Biochemist: The target is the redox-sensing transcriptional repressor Rex from the PVC group.

Target sequence: MNSNQEVIRRLSRYRNVMRKMKALGLVKVFSDNLADAIGVSPSLVRKDFSMFNLTGNKRGGYRIDELVTKLNVLLGKDRKQKIIIVGCGKLGQALMNHNGFPRVGIRVVAAFDSDPEVLDPEAPIPILHVKTIRDFIEENQIRVAALTVPEPAAQGMIDTLKKTCVKGVINFAPVSLKSSDDFLVHNMNIEQEIENLFYNIHFAETSLAKTGEK

Starting nanobody, numbered sequentially along the chain: DVQLVESGGGLVNPGGSLRLSCAASGRTFSSREMGWFRQAPGKEREFVVAISSDGRTLDAVSLEGRFTISRDNAKNTVYLQINSLRPEDTAVYYCASFSWGSIIKVLLGQGNAYWGQGTLVTVSS

A model of the two together, with the target as the first chain:
Amino acid sequence: MNSNQEVIRRLSRYRNVMRKMKALGLVKVFSDNLADAIGVSPSLVRKDFSMFNLTGNKRGGYRIDELVTKLNVLLGKDRKQKIIIVGCGKLGQALMNHNGFPRVGIRVVAAFDSDPEVLDPEAPIPILHVKTIRDFIEENQIRVAALTVPEPAAQGMIDTLKKTCVKGVINFAPVSLKSSDDFLVHNMNIEQEIENLFYNIHFAETSLAKTGEK
Amino acid sequence: DVQLVESGGGLVNPGGSLRLSCAASGRTFSSREMGWFRQAPGKEREFVVAISSDGRTLDAVSLEGRFTISRDNAKNTVYLQINSLRPEDTAVYYCASFSWGSIIKVLLGQGNAYWGQGTLVTVSS
Repeated sequence: MNSNQEVIRRLSRYRNVMRKMKALGLVKVFSDNLADAIGVSPSLVRKDFSMFNLTGNKRGGYRIDELVTKLNVLLGKDRKQKIIIVGCGKLGQALMNHNGFPRVGIRVVAAFDSDPEVLDPEAPIPILHVKTIRDFIEENQIRVAALTVPEPAAQGMIDTLKKTCVKGVINFAPVSLKSSDDFLVHNMNIEQEIENLFYNIHFAETSLAKTGEK
Repeated sequence: DVQLVESGGGLVNPGGSLRLSCAASGRTFSSREMGWFRQAPGKEREFVVAISSDGRTLDAVSLEGRFTISRDNAKNTVYLQINSLRPEDTAVYYCASFSWGSIIKVLLGQGNAYWGQGTLVTVSS
């Protein structure tokens, strides 16, 4: 499962690089060009492309427009991917206004909060009361949500979303939430990631200091 | 340390042809990706065409196949053949050298390249 996730992440990176190349006017690319751009080996690029039957030849390269079209289908980007934001605090509002989402085909279509003072149903991205979330999800076939609620509300919101057609959550709440077979949770706890980085640095430095014992 | 010297620019009539040369000195030419860029008055430098050490080529769609790059590794020289010249091709043409595979980073402004001083091509109107 983790190795499939890494392949999919690399396919997304290949796609993004090729879209930039297309914008610069290029019609084809070689595997070593892609490999260098994303920091992998050319053989890994060819292995990934072979795994997904992405056509090209070693002498003539890969046609960018054909590959982007095939990658769009493989990655579900042949149409815009809609998300909602649950929680309209500072982080939720920053995500609503994030310019990077449209560039990769992600559209925030609504946000939800329980606080009447932040609601704005007439905004370009409507901010709706959380009590309407189930109806909105079903009417708009929302499959992914970003969770930016406070920790006490996080599990209850997951339980609510599991009863809808939502299949995945990216969780920014300061609590780790569990995935299940049919409901994926991607935890993005910034504090924990920074703490983990400090631990990894400490262990690396301690391990290097002990390598000379033997 | 790579030094690049372009030559072959000049004044030409519309519909004419021109061959630019870029002589490289210094590092091993045969292992480097080479390319041509151009800069028209008042415009930003733009990509024209590139060739890898083993002869694979990349070109800009807008040039409609009128620009052909070739290389002679024995002479450490890359060439740009320009056919069917148009007034909009008037520009200073720059030769560039970059490490193997790095052209995408160079095009994105994230890579290092060695540049020549340029040679002026003027197509009369």

Structural biologist: The structures and outcomes are all computer predictions, with nothing measured in a lab.

Biochemist: What is your best estimate for changing the nanobody's Leu58 to Ile and Ile104 to Phe?

Structural biologist: Binding weakens, by this estimate. Leu58 in CDR2 rests against target Lys28 and Phe30, while Ile104 in CDR3 meets the target's helices at Val17, Met21, Asn33 and Ala37. Both replacements are hydrophobic but differently shaped. The model cannot place the mutant reliably, and either could be responsible.

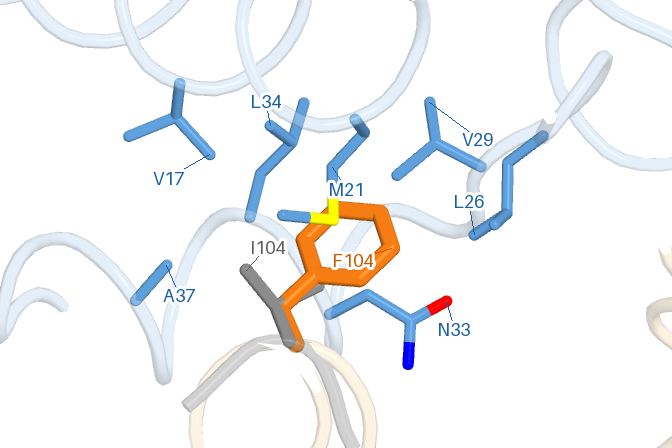
Ile104 to Phe near target Val17, Met21 and Ala37, with the old side chain gray, the new one orange and target residues blue. Throughout, dashed lines are the polar contacts of just the one model drawn; the text follows the consensus of the predictions, so the two can differ.

Biochemist: Is Asp59 to Ile with Lys105 to Asn a gain, a loss or neutral?

Structural biologist: A predicted loss, with no dependable pose. Asp59 in CDR2 only grazes the target's Gly25 to Val27 loop, but Lys105 in CDR3 forms a salt bridge with target Asp36 and hydrogen-bonds to its backbone. Neutral Asn cannot keep that bridge, which may contribute.

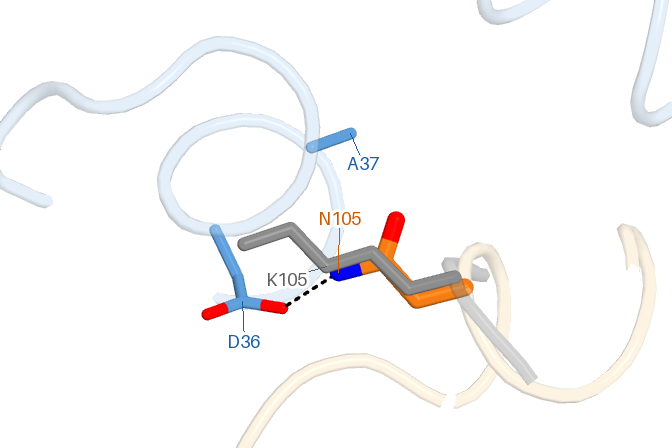
Lys105 to Asn beside target Asp36 and Ala37.

Biochemist: Would you keep or drop Leu58 to Trp with Lys105 to Tyr?

Structural biologist: Drop it; predicted binding suffers. Trp might crowd target Lys28 and Phe30, and Tyr offers Asp36 no positive charge. With the docking uncertain, both remain guesses.

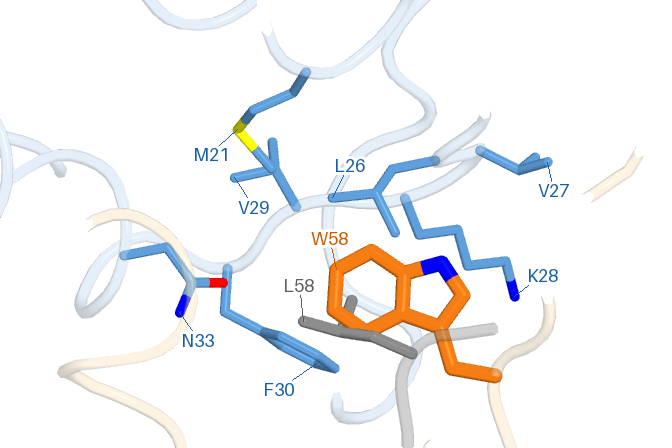
Leu58 to Trp near target Lys28 and Phe30.

Biochemist: Does Thr57 to Ile leave binding intact?

Structural biologist: Yes, essentially untouched in the prediction. This CDR2 residue loses a backbone hydrogen bond to target Lys28 and just brushes Phe30, while the nanobody's Ile104 picks up target Val29. Those shifts may offset each other. The starting design remains the incumbent.

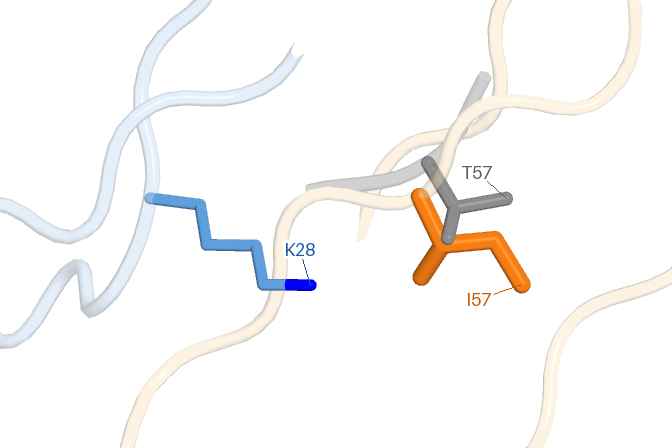
Thr57 to Ile beside target Lys28.

Biochemist: Does Ser99 to Asn strengthen, weaken or preserve binding?

Structural biologist: Preserves it, by this estimate. Neither polar side chain makes lasting contact with the target from this CDR3 position, and the change is not adopted.

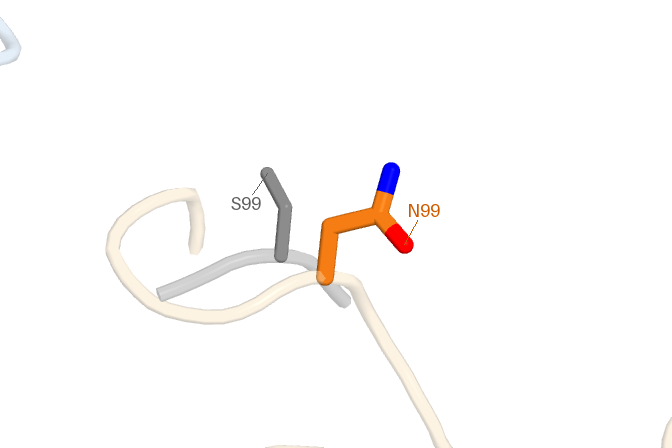
Ser99 to Asn, with no target residue close enough to draw.

Biochemist: How would you label Thr57 to Ser with Leu107 to Ile?

Structural biologist: A computed loss, without a trustworthy pose. Ser trims the residue whose backbone bonds to target Lys28. Leu107 in CDR3 lies against target Leu26, and Ile, branching nearer the backbone, may fit there less well. Their effects cannot be separated.

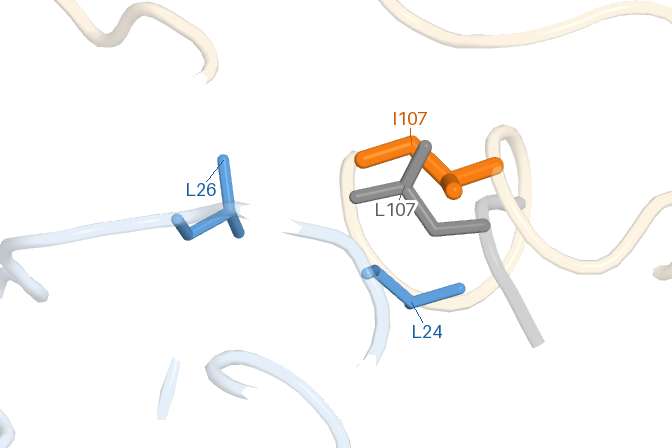
Leu107 to Ile near target Leu24 and Leu26.

Biochemist: Keep or drop Gly101 to Ala with Ile104 to Tyr?

Structural biologist: Keep it; predicted binding improves, making this the incumbent. In CDR3, Ala101 packs against target Asp32 and Asp36, which Gly only skimmed. Tyr104 retains target Val17, Met21 and Ala37, gives up Asn33, and reaches Lys20 and Leu24. Its ring plausibly covers more of this largely hydrophobic patch, though neither change is tested alone.

Neighbors adjust too. Trp100 gains a backbone hydrogen bond to target Asn33, Ser102 bonds to Asp36, and Leu107 reaches Leu24. Lys105 loses its packing against target Asp36, and Leu108 leaves Lys20.

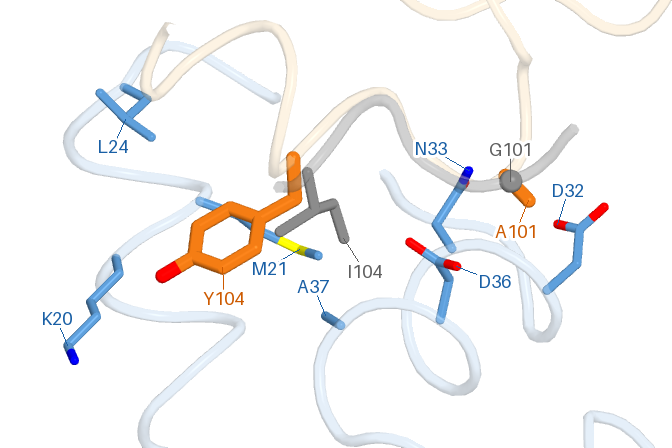
Ile104 to Tyr and Gly101 to Ala among target Lys20, Met21, Leu24, Asp32 and Asp36.

Biochemist: Does binding survive Ala101 to Tyr with Leu107 to Phe?

Structural biologist: No, it is predicted to be severely impaired, and no convincing pose emerges. Ala101 sits close against target Asp32 and Asp36, and Leu107 against Leu24 and Leu26. Either spot may lack room for a ring.

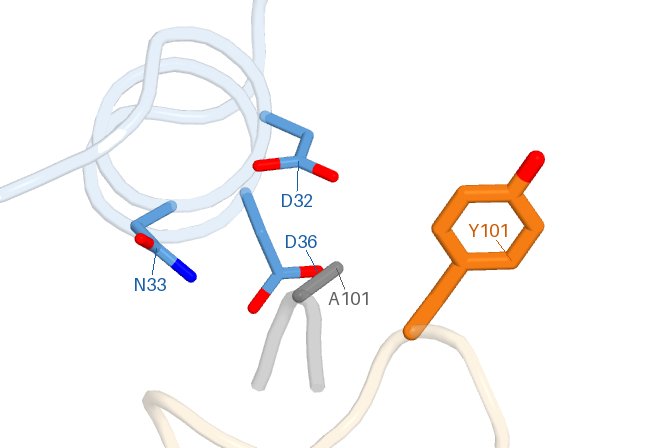
Ala101 to Tyr, laid onto the earlier pose, near target Asp32, Asn33 and Asp36.

Biochemist: What do you estimate for Leu58 to Ile with Leu107 to Lys?

Structural biologist: Much weaker predicted binding, with the placement unresolved. Lys would bring a charge to the target's greasy Leu24 and Leu26, while Ile reshapes the contact with Lys28 and Phe30. Either could hurt.

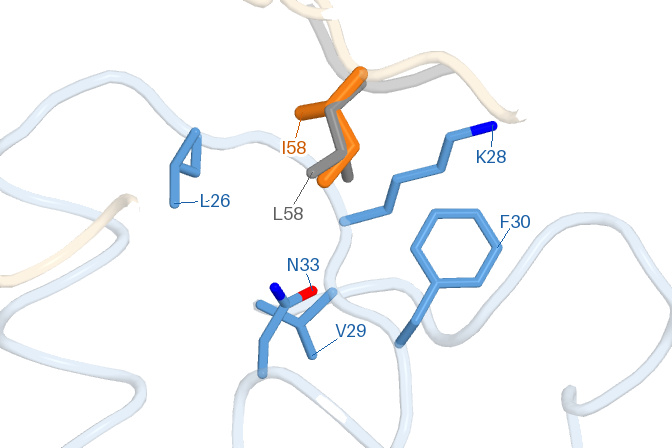
Leu58 to Ile near target Lys28 and Phe30.

Biochemist: Gain, loss or neutral for Asp59 to Phe with Tyr104 to Met?

Structural biologist: Loss, says the model, which finds no reliable arrangement. In the incumbent, Asp59 makes a backbone-to-backbone hydrogen bond with target Val27, which a bulky neighboring ring could disturb. Flexible Met may also cover the helical patch less well than Tyr.

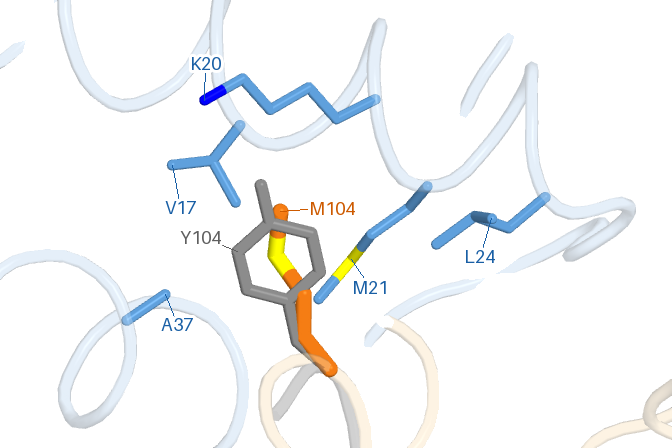
Tyr104 to Met near target Val17, Lys20, Met21, Leu24 and Ala37.

Biochemist: Would you keep Trp100 to Phe?

Structural biologist: Keep it; predicted binding improves greatly, and it becomes the incumbent. Like Trp, Phe at this CDR3 position packs against target Phe30 and bonds through its backbone to Asn33. Now Ala101 also makes a backbone hydrogen bond to target Asn33, and Ile103 reaches Leu26. I infer that the smaller ring lets the loop settle closer while preserving the aromatic contact.

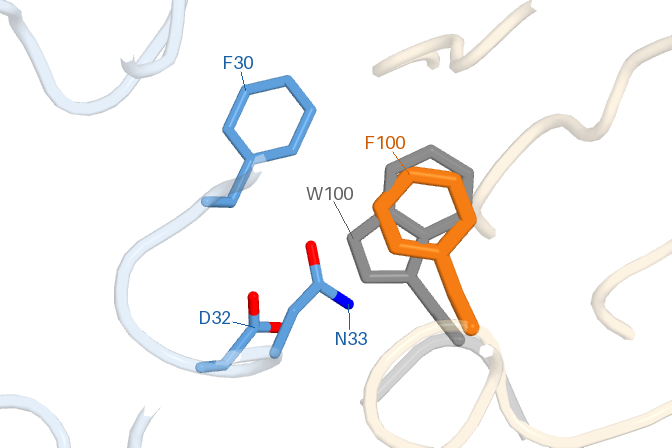
Trp100 to Phe beside target Phe30, Asp32 and Asn33.

Biochemist: Does Leu58 to Asp with Lys105 to Tyr leave binding intact?

Structural biologist: No, the model predicts a large drop and cannot settle on a pose. Asp puts a charge where Leu meets target Phe30 and Lys28, and Tyr forfeits the salt bridge to Asp36. Both could be costly.

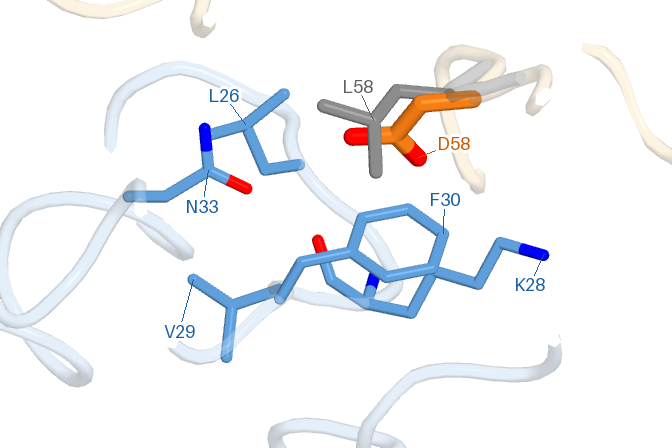
Leu58 to Asp, laid onto the earlier pose, near target Lys28 and Phe30.

Biochemist: Your estimate for Arg56 to Asn with Leu107 to Ile?

Structural biologist: It weakens binding sharply, by this estimate. In CDR2, Asn56 still touches target Phe30 but lacks Arg's salt bridge to Asp32. Ile107 keeps target Leu24 and Leu26, yet Ile103 loses Leu26, and Tyr104 loses Lys20 and Leu24. Both the missing charge and the looser packing may matter.

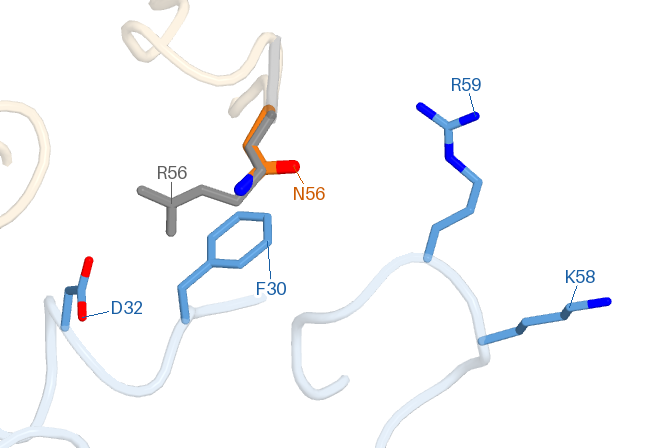
Arg56 to Asn near target Phe30, Asp32, Lys58 and Arg59.

Biochemist: How would you label Arg56 to Tyr alone?

Structural biologist: A large predicted loss. Tyr also keeps target Phe30 and loses the bridge to Asp32. With nothing else changed, this suggests that packing cannot substitute for the charge pair.

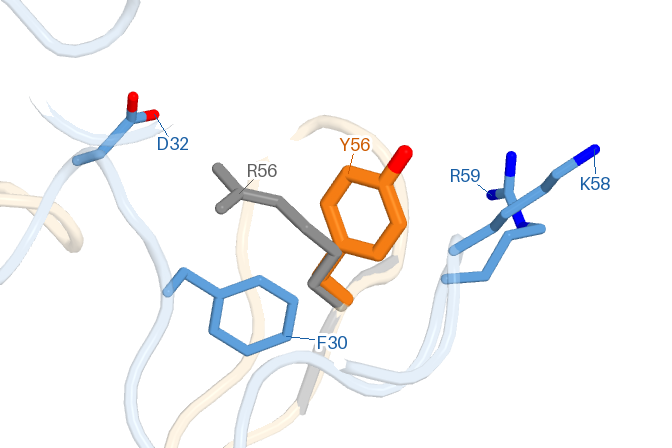
Arg56 to Tyr near target Phe30, Asp32, Lys58 and Arg59.

Biochemist: Keep or drop Phe100 to Leu?

Structural biologist: Drop it; modelled binding suffers. The backbone bond to target Asn33 survives, but the contact with Phe30 goes. Taken with the Trp result, this position seems to want a ring, preferably a compact one.

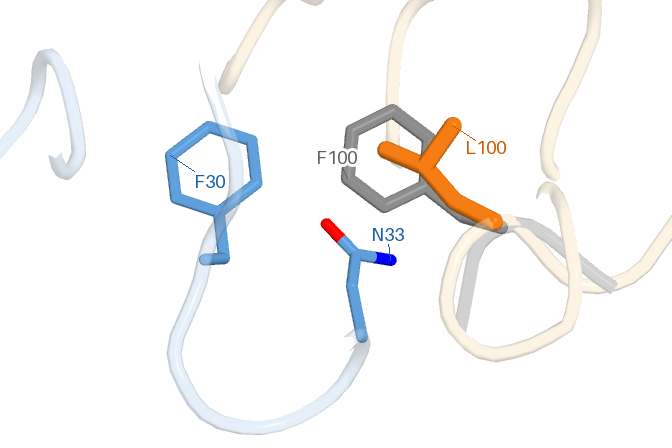
Phe100 to Leu beside target Phe30 and Asn33.

Biochemist: Does Gly55 to Asp with Thr57 to Ile leave binding intact?

Structural biologist: Yes, and it is predicted to improve it, so this is the new incumbent. The contacts do not explain why. Position 55 in CDR2 has no persistent target contact before or after, and Ile57, like Thr, only brushes target Lys28 and Phe30. Ile57 alone was neutral earlier, but in a different background, so I cannot credit Asp55 alone.

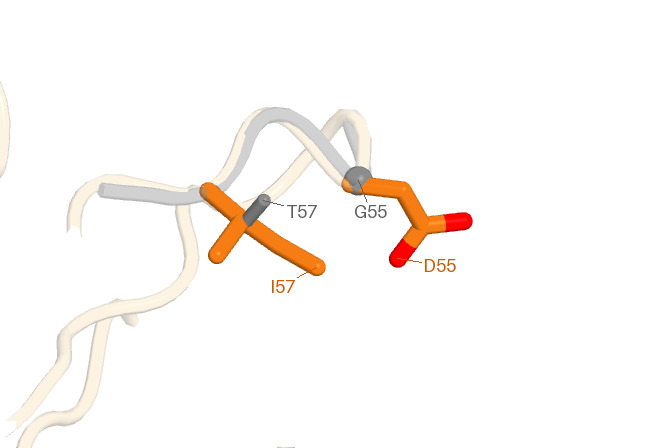
Thr57 to Ile and Gly55 to Asp, with no target residue close enough to draw.

Biochemist: What is your estimate for Ile103 to Arg with Tyr104 to Val?

Structural biologist: Far weaker binding is predicted, with no credible pose. Arg replaces a hydrophobic partner of target Leu26 with a charge, and Val is probably too short to span Tyr's patch from Val17 to Leu24 and Ala37. Either could account for it.

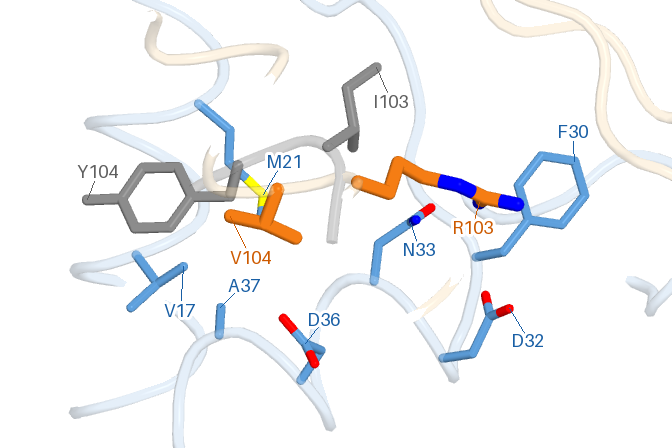
Tyr104 to Val and Ile103 to Arg, laid onto the earlier pose, near target Val17, Met21, Asn33 and Ala37.

Biochemist: Which design comes out best overall?

Structural biologist: The one carrying Gly55 to Asp, Thr57 to Ile, Trp100 to Phe, Gly101 to Ala and Ile104 to Tyr. It is predicted to bind far better than the start, with a confidently modelled interface.

Its sequence is: DVQLVESGGGLVNPGGSLRLSCAASGRTFSSREMGWFRQAPGKEREFVVAISSDDRILDAVSLEGRFTISRDNAKNTVYLQINSLRPEDTAVYYCASFSFASIYKVLLGQGNAYWGQGTLVTVSS

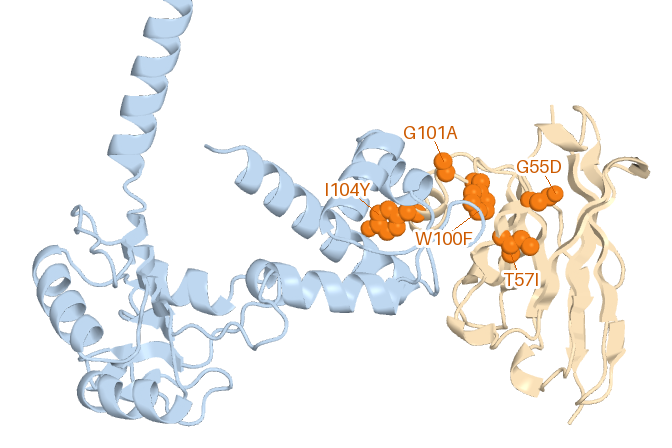
The final complex, with the target pale blue, the nanobody pale orange and side chains that differ from the start as orange spheres.

Biochemist: So what does this target want from a binder?

Structural biologist: The predictions favor hydrophobic coverage flanked by charge pairs. The clearest preferences, from single changes, are Arg56 opposite target Asp32 and Phe100 against target Phe30. Paired changes support a small Ala101 by target Asp32 and Asn33, a broad Tyr104 over the helical patch around Met21, and a positive Lys105 facing Asp36, which Ser102 also hydrogen-bonds.

Nonpolar side chains line the rest. Leu58 meets target Lys28 and Phe30, while Ile103, Leu107, Leu108 and framework Phe47 share Leu24 and Leu26. Framework Val61 lies against target Gly25 and Val27. Asp55 and Ile57 are favored together, for unclear reasons.

The predictions argue against removing Arg56's charge, or making position 100 either bulkier or nonaromatic. Less certainly, since these changes came in pairs, they disfavor losing Lys105, putting a large ring at 101, shrinking Tyr104, replacing Leu58 or Leu107, and bringing charge to the hydrophobic contact at 103.